The target is the ferredoxin subunit of bifunctional 3-phenylpropionate/cinnamic acid dioxygenase, from Actinomycetes.

Target sequence: MIPVCRLDDLPAGESVRIDTTPPIAVFNADGELYAIDDTCTHQDASLSEGWLEGCLVECPLHAASFDLRTGRPTCLPARRAVRTHRVTVDDGIVHVHVAAEVVAVVASEEEGTAA

Starting nanobody (VHH), numbered sequentially along the chain: ELQLVESGGGLVQAGGSLTVSCAASGFTLSSFTMGWSRQAPGKERELVAAIYSDGSTDYADTVKGRFTISRDNAKNTLYLQMNSLKPEDTAMYYCAATHISGRRMPDSRMLYWGQGTQVTVSG

Predicted structure:
């Protein structure tokens, strides 16, 4: 797991990006914490720099939105989900538990639109 | 284990220059946001310089133009070059690191800290 910051330093409506490979975005959406892969699935746009409204984040380059709870795009042209990661708070510190890339994707494959 | 060890502090005359160093071990320094914070007696700790993983830098207004943060990836070492030093620059200087990327990093986003090195500017 990766320590991010103090919970008090990530207020509602804010987000941060973690320099993992690939990068992860962490959002405080109305008091609830979410983490998804930061890179929009069509372009190298940073979702942590997008527009947060409720549990939706709009990619700054594509006008596409993703649901923070599932990582799924809400409309075309984006077809592929981003991974979601578990977020916990321990001793006032936000932690991200990075999803296993292969295991986390197997049930819904990265290109997995064939299902 | 992640460790940050500062060195190079000391006594310097006002108007003088000094370089402080931070040796990093247990991680690759260029994969993190690195910074220098300082704490003067009776004051809150403040981040005065940051260097991000992409090599871009930020400085506090109080040190802009006088201080330069840099890194040597081969030596896994962070530097702070301090020029035109003033008595108000007297402080304990701390090396800091975080996994968070971005710009205008506040001190509170730093998670890993060194023990500090004292810089005293007389004048």
């Amino acid at each position: 797991m990766i320590p991010v910051c103090r919970l008090d330093d990530l207020p509602a409506g804010e987000s941060v990006r973690i320099d993992t490979t690939p990068p992860i975005a962490v959002f405080n959406a109305d008091g609830e914490l979410y983490a998804i892969d930061d890179t929009c699935t069509h372009q190298d746009a940073s979702l942590s720099e997008g527009w947060l409204e409720g549990c939706l984040v709009e990619c700054p380059l594509h006008a596409a939105s993703f649901d923070l709870r599932t990582g799924r795009p809400t409309c075309l042209p984006a077809r592929r989900a981003v991974r979601t990661h578990r977020v916990t708070v321990d001793d006032g510190i936000v932690h991200v538990h990075v999803a296993a890339e292969v295991v986390a994707v197997v049930a819904s494959e990265e290109e997995g639109t064939a299902a | 284990e992640l460790q940050l060890v500062e060195s190079g502090g000391g006594l310097v005359q006002a108007g003088g220059s000094l370089t402080v160093s931070c040796a990093a071990s247990g991680f690759t320094l260029s994969s993190f946001t690195m910074g220098w914070s300082r704490q003067a007696p009776g004051k809150e700790r403040e981040l005065v310089a940051a260097i991000y993983s992409d090599g871009s830098t930020d400085y506090a207004d109080t040190v802009k133009g006088r201080f330069t943060i840099s890194r040597d990836n081969a030596k896994n070492t962070l530097y702070l070059q301090m020029n035109s030093l003033k008595p108000e620059d007297t402080a304990m200087y701390y090396c800091a690191a975080t996994h968070i990327s971005g710009r205008r990093m506040p001190d509170s986003r730093m998670l890993y800290w060194g023990q500090g090195t004292q810089v005293t500017v007389s004048g």

Every structure and outcome described here comes from computation, so the verdicts reflect predicted interface quality and not measured affinity.

## Mutant 1: T98L and L111Y

The binder mutations T98L and L111Y, both in CDR3, together bring a large predicted loss. In the starting design, T98 only grazes target V4, while L111 rests against target P3. The mutant cannot be placed reliably on the target. Both new side chains are larger and may crowd this target strand, although their effects cannot be separated. The starting design remains the template, the best design so far on which each new mutant is built.

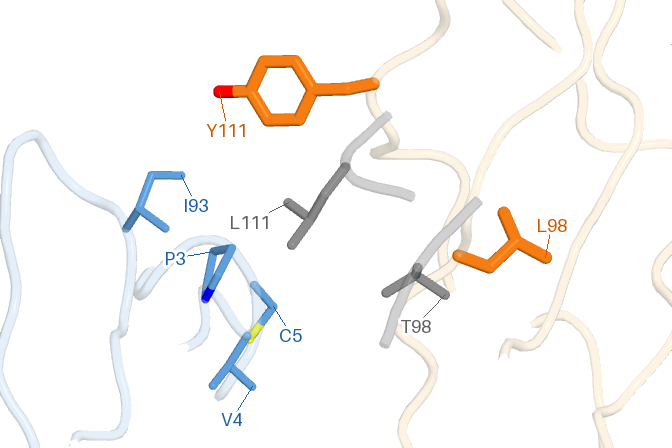
T98L and L111Y are laid onto the template's pose near target P3, V4, C5 and I93, with old side chains gray, new ones orange and target residues blue. The close-ups each come from a single predicted structure, whose polar contacts are dashed; the text follows the consensus of the predictions, so the two can differ.

## Mutant 2: I100V and L111I

With I100V and L111I in CDR3, the binder is inferior by the score. In the template, I100 lies against a nonpolar patch formed by target V4, C5 and V16, and L111 meets target P3. Valine removes a carbon from one side chain, and isoleucine moves the branch point of the other. Both preserve hydrophobicity, which suggests that shape matters here, but the mutant's binding mode is too uncertain to show what goes missing. Neither mutation is kept.

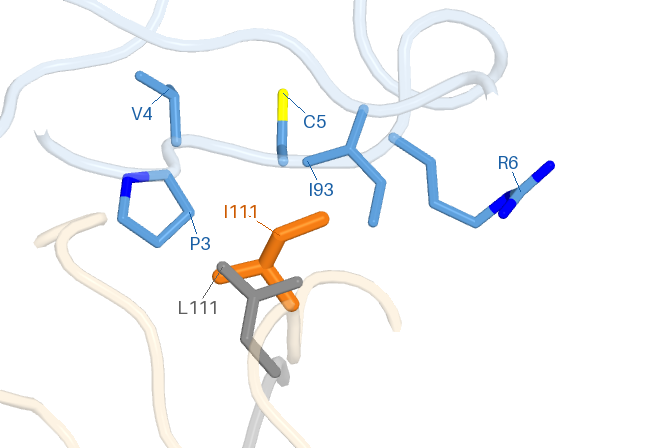
L111I is shown with target P3, V4, C5, R6 and I93.

## Mutant 3: G102S

G102S is predicted to be advantageous. The glycine at this CDR3 position has no lasting contact with the target, whereas serine forms a hydrogen bond to the backbone of target R17. The neighboring binder residue, S101, already pairs with R17 through its main chain, so the added hydroxyl probably reinforces the attachment to this strand at little cost in bulk. The mutant becomes the template.

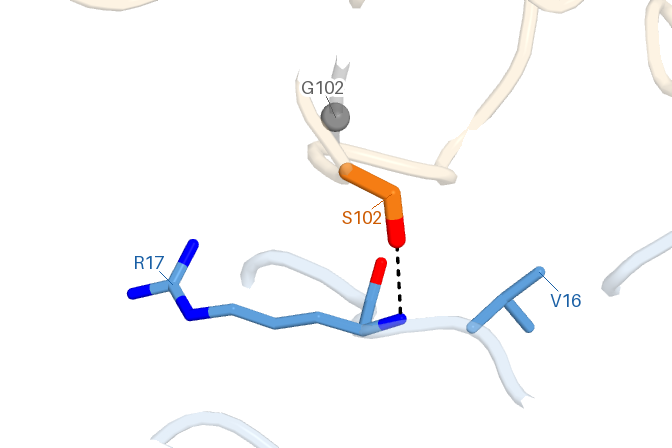
G102S is shown beside target V16 and R17.

## Mutant 4: I100V

When I100V is made alone, the modelled interface deteriorates sharply. Isoleucine spans target V4, C5 and V16, and with valine no dependable complex emerges. As both residues are nonpolar and β-branched, the likely explanation is reach: the extra carbon of isoleucine may be needed for close packing on this patch. The template keeps I100.

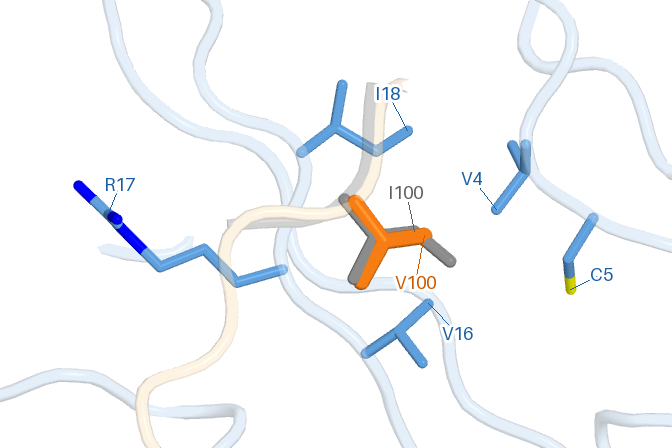
I100V is shown among target V4, C5, V16, R17 and I18.

## Mutant 5: R109A and Y112H

The CDR3 pair R109A and Y112H is expected to reduce affinity greatly. In the template, R109 forms a salt bridge with target E14, donates a hydrogen bond to the backbone of target D9 and leans on target V16. Binder Y112 just brushes target P3. Alanine cannot supply the polar contacts of arginine, and histidine offers a smaller ring than tyrosine. The mutant's position is unresolved and the loss cannot be assigned to either mutation. Both are dropped.

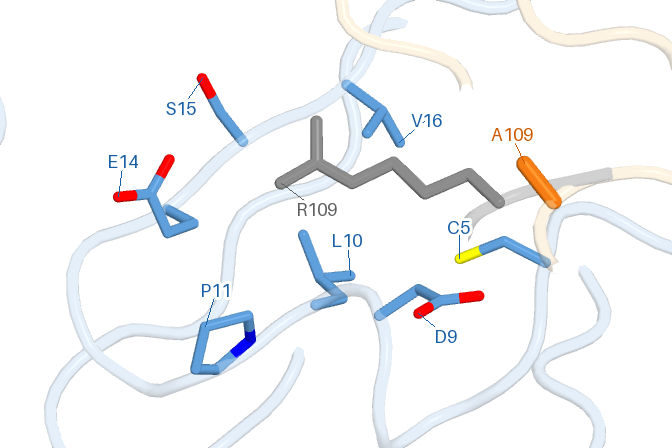
R109A is shown with nearby target residues, including C5, D9, E14 and V16.

## Mutant 6: S53R

S53R, in CDR2, is predicted to be damaging. The serine makes a hydrogen bond to target D19. Arginine might seem a natural partner for that carboxylate, yet the model finds no convincing arrangement for the mutant. Its long side chain may not fit where a short hydroxyl already reaches the target, whatever the attraction between the charges. The template is unchanged.

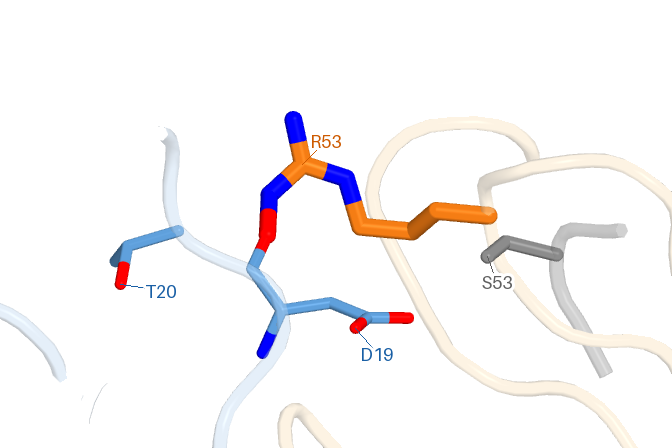
S53R is shown next to target D19 and T20.

## Mutant 7: H99F and S101W

Combining H99F and S101W in CDR3 makes the binder far inferior by the score. Template H99 packs against target I2 and P3 and shares a main-chain hydrogen bond with target D19. Binder S101 bonds to target R17 through both backbone and side chain, and also bonds to and touches D19. With both replaced, no trustworthy geometry is obtained. A bulky indole could well disrupt the compact polar network around S101, though phenylalanine may also contribute. Neither mutation is carried forward.

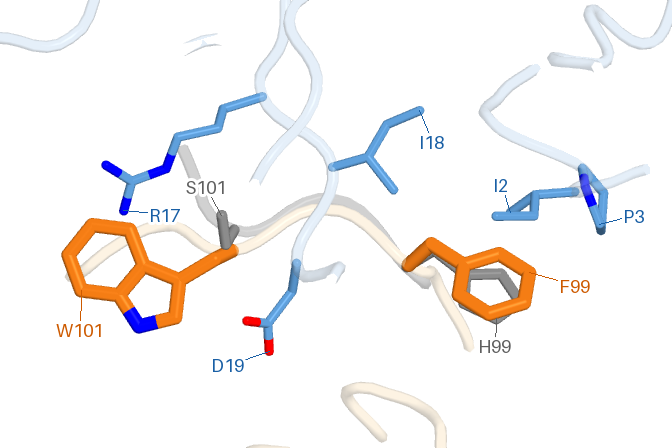
H99F and S101W are shown with target I2, P3, R17, I18 and D19.

## Mutant 8: S53G

S53G is predicted to be tolerated, leaving the score about level. Glycine gives up the hydrogen bond to target D19 and makes no persistent contact in its place, so that bond appears to contribute little. Set beside S53R, the result suggests that this position accepts the removal of a side chain more readily than the addition of a large, charged one. The template retains serine.

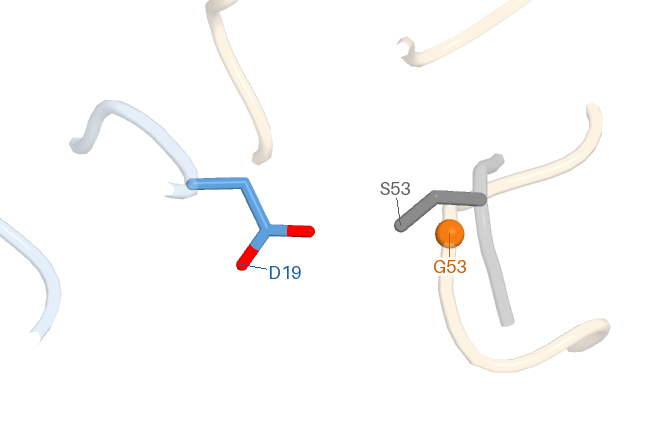
S53G is shown opposite target D19.

## Mutant 9: P106K

P106K yields a predicted gain. Neither proline nor lysine at this CDR3 position keeps in contact with the target, so direct contacts do not explain the result. Releasing the backbone constraint of proline may help the loop settle, or a positive charge may suit the acidic target. K106 joins S102 in the template.

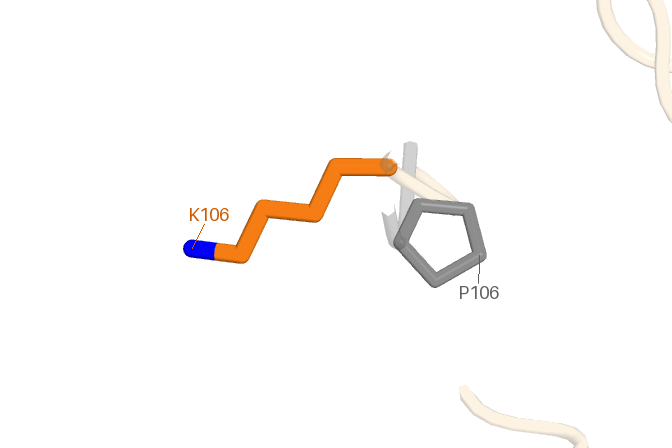
P106K is shown with no target residue close enough to be drawn.

## Mutant 10: S101Q

A large predicted loss follows from S101Q. Glutamine preserves the main-chain pairing with target R17 and the packing against target D19, but it loses the additional hydrogen bond that serine makes to the R17 backbone. The bond between binder S53 and target D19 also disappears. Polarity alone therefore seems insufficient, perhaps because the longer side chain holds its amide too far out to replace the hydroxyl. S101 stays in the template.

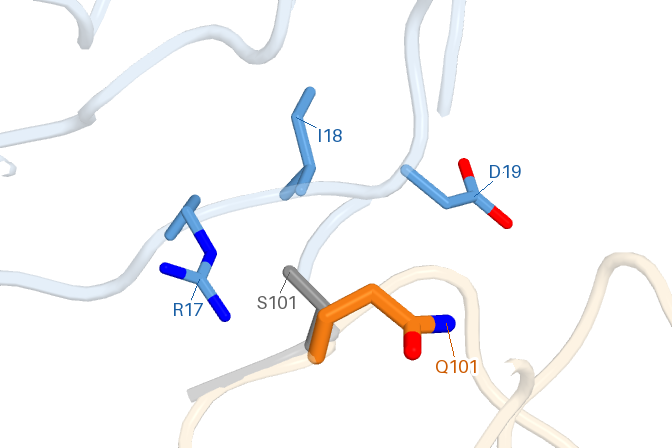
S101Q is shown alongside target R17, I18 and D19.

## Mutant 11: R109E

The charge reversal R109E is predicted to be severely damaging. Template R109 pairs with target E14 and touches target V16, while the mutant has no well-defined placement. Glutamate would bring a negative charge close to target E14 and D9, so repulsion is a plausible cause. A reversal both removes an attraction and adds a repulsion, and so does not reveal the worth of the salt bridge itself. The mutation is discarded.

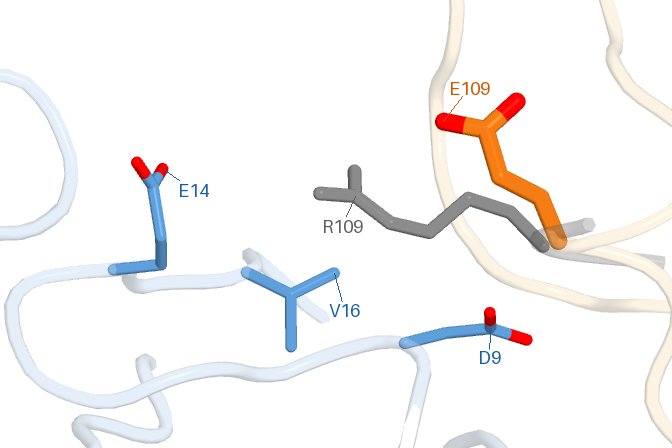
R109E is shown with target D9, E14 and V16.

## Mutant 12: S101R

With S101R, the modelled interface deteriorates greatly. Serine fits closely against target R17 and D19, and the arginine mutant cannot be positioned with any certainty. Although arginine could in principle pair with D19, it would have to fit a long, positive side chain next to target R17. As with glutamine, excess size is a likely problem. The template stays as it is.

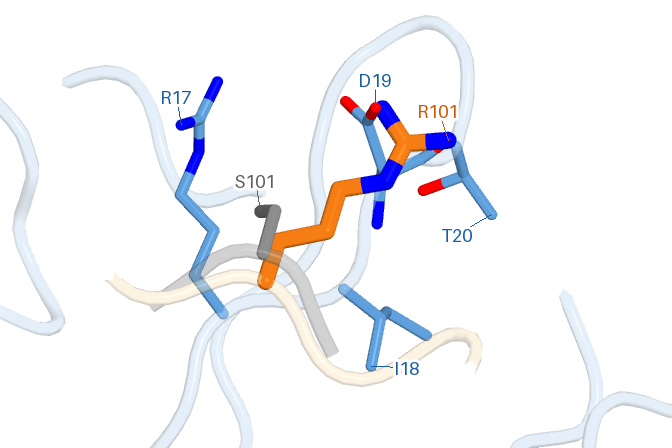
S101R is laid onto the template's pose near target R17, I18, D19 and T20.

## Mutant 13: M110F and Y112W

Together, the CDR3 mutations M110F and Y112W are expected to enhance affinity. Tryptophan packs against target P3, which tyrosine only skims, and binder L111 gains a contact with target I93. Position 110 has no regular target partner as either methionine or phenylalanine. A broad aromatic face suits a proline ring, which offers a reasonable explanation, but an indirect contribution from F110 cannot be excluded. Both mutations enter the template.

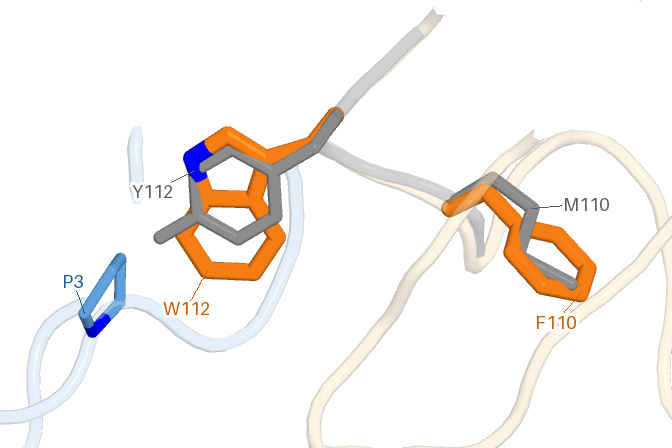
Y112W and M110F are shown with target P3.

## Mutant 14: I100E and S108Y

The mutant carrying I100E and S108Y in CDR3 is greatly inferior by the score. In the template, I100 covers target V4, C5 and V16, and S108 sits against target D9. The prediction gives no credible complex for the mutant. Burying a carboxylate on the nonpolar patch would probably be costly, and tyrosine may be too large beside D9, but the pair does not distinguish these effects. Neither mutation is retained.

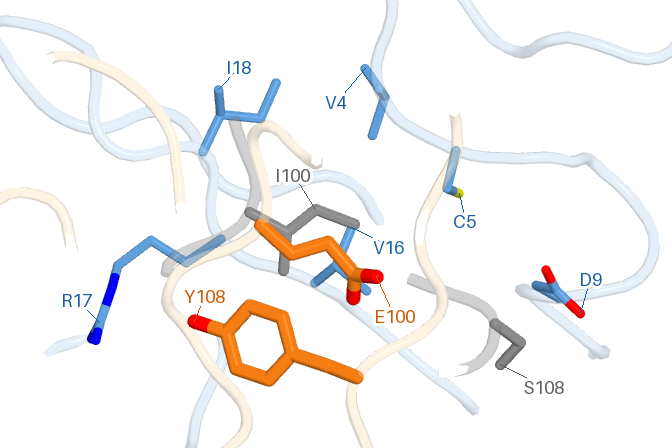
I100E and S108Y are shown with target residues including V4, C5, D9 and V16.

## Mutant 15: R109H

With R109H, the modelled interface improves. Histidine gives up the salt bridge to target E14 and the hydrogen bond to the backbone of target D9, and only lightly touches target V4 and V16. Elsewhere, binder R103 gains a contact with target E49, while binder L111 loses one with V4. The local contacts do not account for the gain, which may come from a small adjustment of the loop. The salt bridge thus appears dispensable, consistent with repulsion being the difficulty in R109E. H109 is carried into the template.

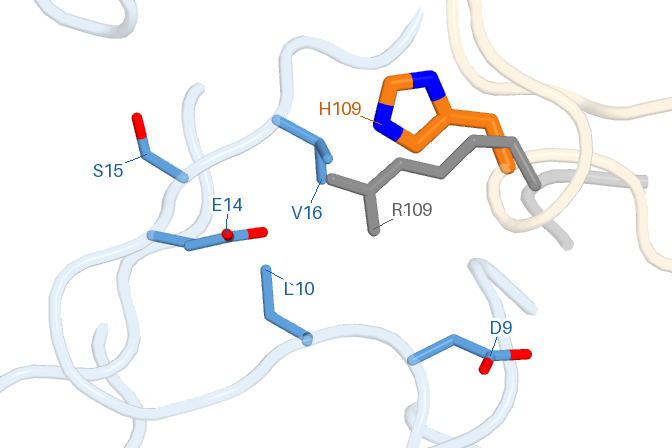
R109H is shown near target D9, L10, E14, S15 and V16.

## Mutant 16: S101Y

S101Y is expected to reduce affinity substantially. Tyrosine keeps the main-chain pairing with target R17 and packs against that residue, but lacks the other hydrogen bond that serine makes to R17 and its contact with target D19. Binder S102 also loses its bond to the R17 backbone, while binder H99 gains a contact with target I18. The ring seems to disturb the polar contacts of the loop more than the new packing can repay. The template keeps serine.

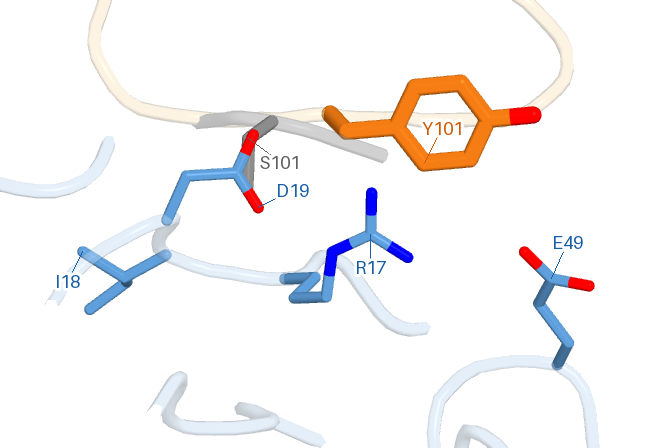
S101Y is shown with target R17, I18, D19 and E49.

## Mutant 17: M105L

M105L, in CDR3, results in a predicted loss. Neither methionine nor leucine engages the target consistently. The mutant even adds contacts elsewhere, between binder H99 and target I18 and between binder L111 and target V4, so the contacts leave the outcome unexplained. The branched side chain may alter the preferred shape of the loop. M105 is retained.

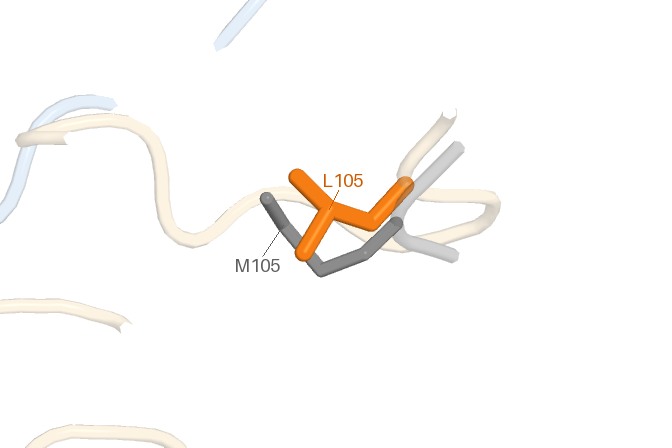
M105L is shown without target residues, as none lies near enough to be drawn.

## The resulting design

The best design overall carries G102S, P106K, R109H, M110F and Y112W. It is far superior to the starting design by the score, and its interface is predicted with confidence.

Final sequence: ELQLVESGGGLVQAGGSLTVSCAASGFTLSSFTMGWSRQAPGKERELVAAIYSDGSTDYADTVKGRFTISRDNAKNTLYLQMNSLKPEDTAMYYCAATHISSRRMKDSHFLWWGQGTQVTVSG

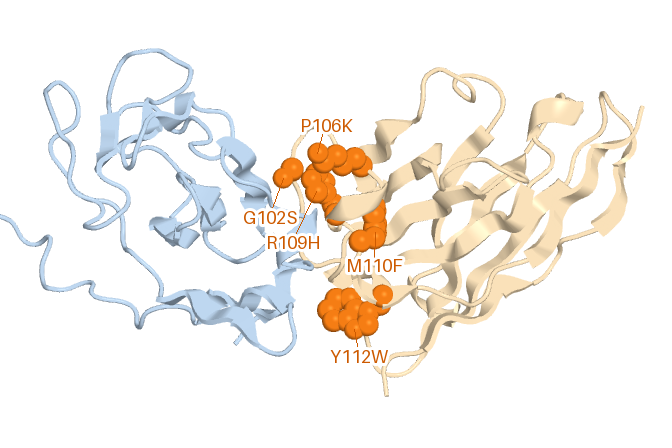
The whole final complex is shown with the target pale blue, the binder pale orange and the side chains that differ from the start as orange spheres.

## What the predictions favor

The predictions favor a CDR3 that combines backbone hydrogen bonds to target R17 and D19 with closely fitted nonpolar packing. Binder residues 99 to 102 form the core. H99 pairs with the D19 backbone and lies against target I2 and P3. Position 100 favors the full length of isoleucine against target V4, C5 and V16. Positions 101 and 102 favor serine, whose small hydroxyl side chain can form hydrogen bonds at close range to target R17.

Beside this core, binder L111 covers target P3, C5 and I93, and W112 adds an aromatic face against P3, favored in combination with F110. At the periphery, binder R103 forms a salt bridge with target E49, and binder S108 touches target D9, although neither is varied alone. Histidine is preferred to arginine at 109, lysine to proline at 106 and methionine to leucine at 105, for reasons that direct contacts do not settle. In CDR2, serine and glycine serve about equally at 53.

The changes to avoid, by these predictions, are a larger side chain at 101, a shorter one at 100, a negative charge at 109 and arginine at 53. A charge at 100 and bulkier residues at 98 and 111 are also suspect, though that evidence comes only from double mutants.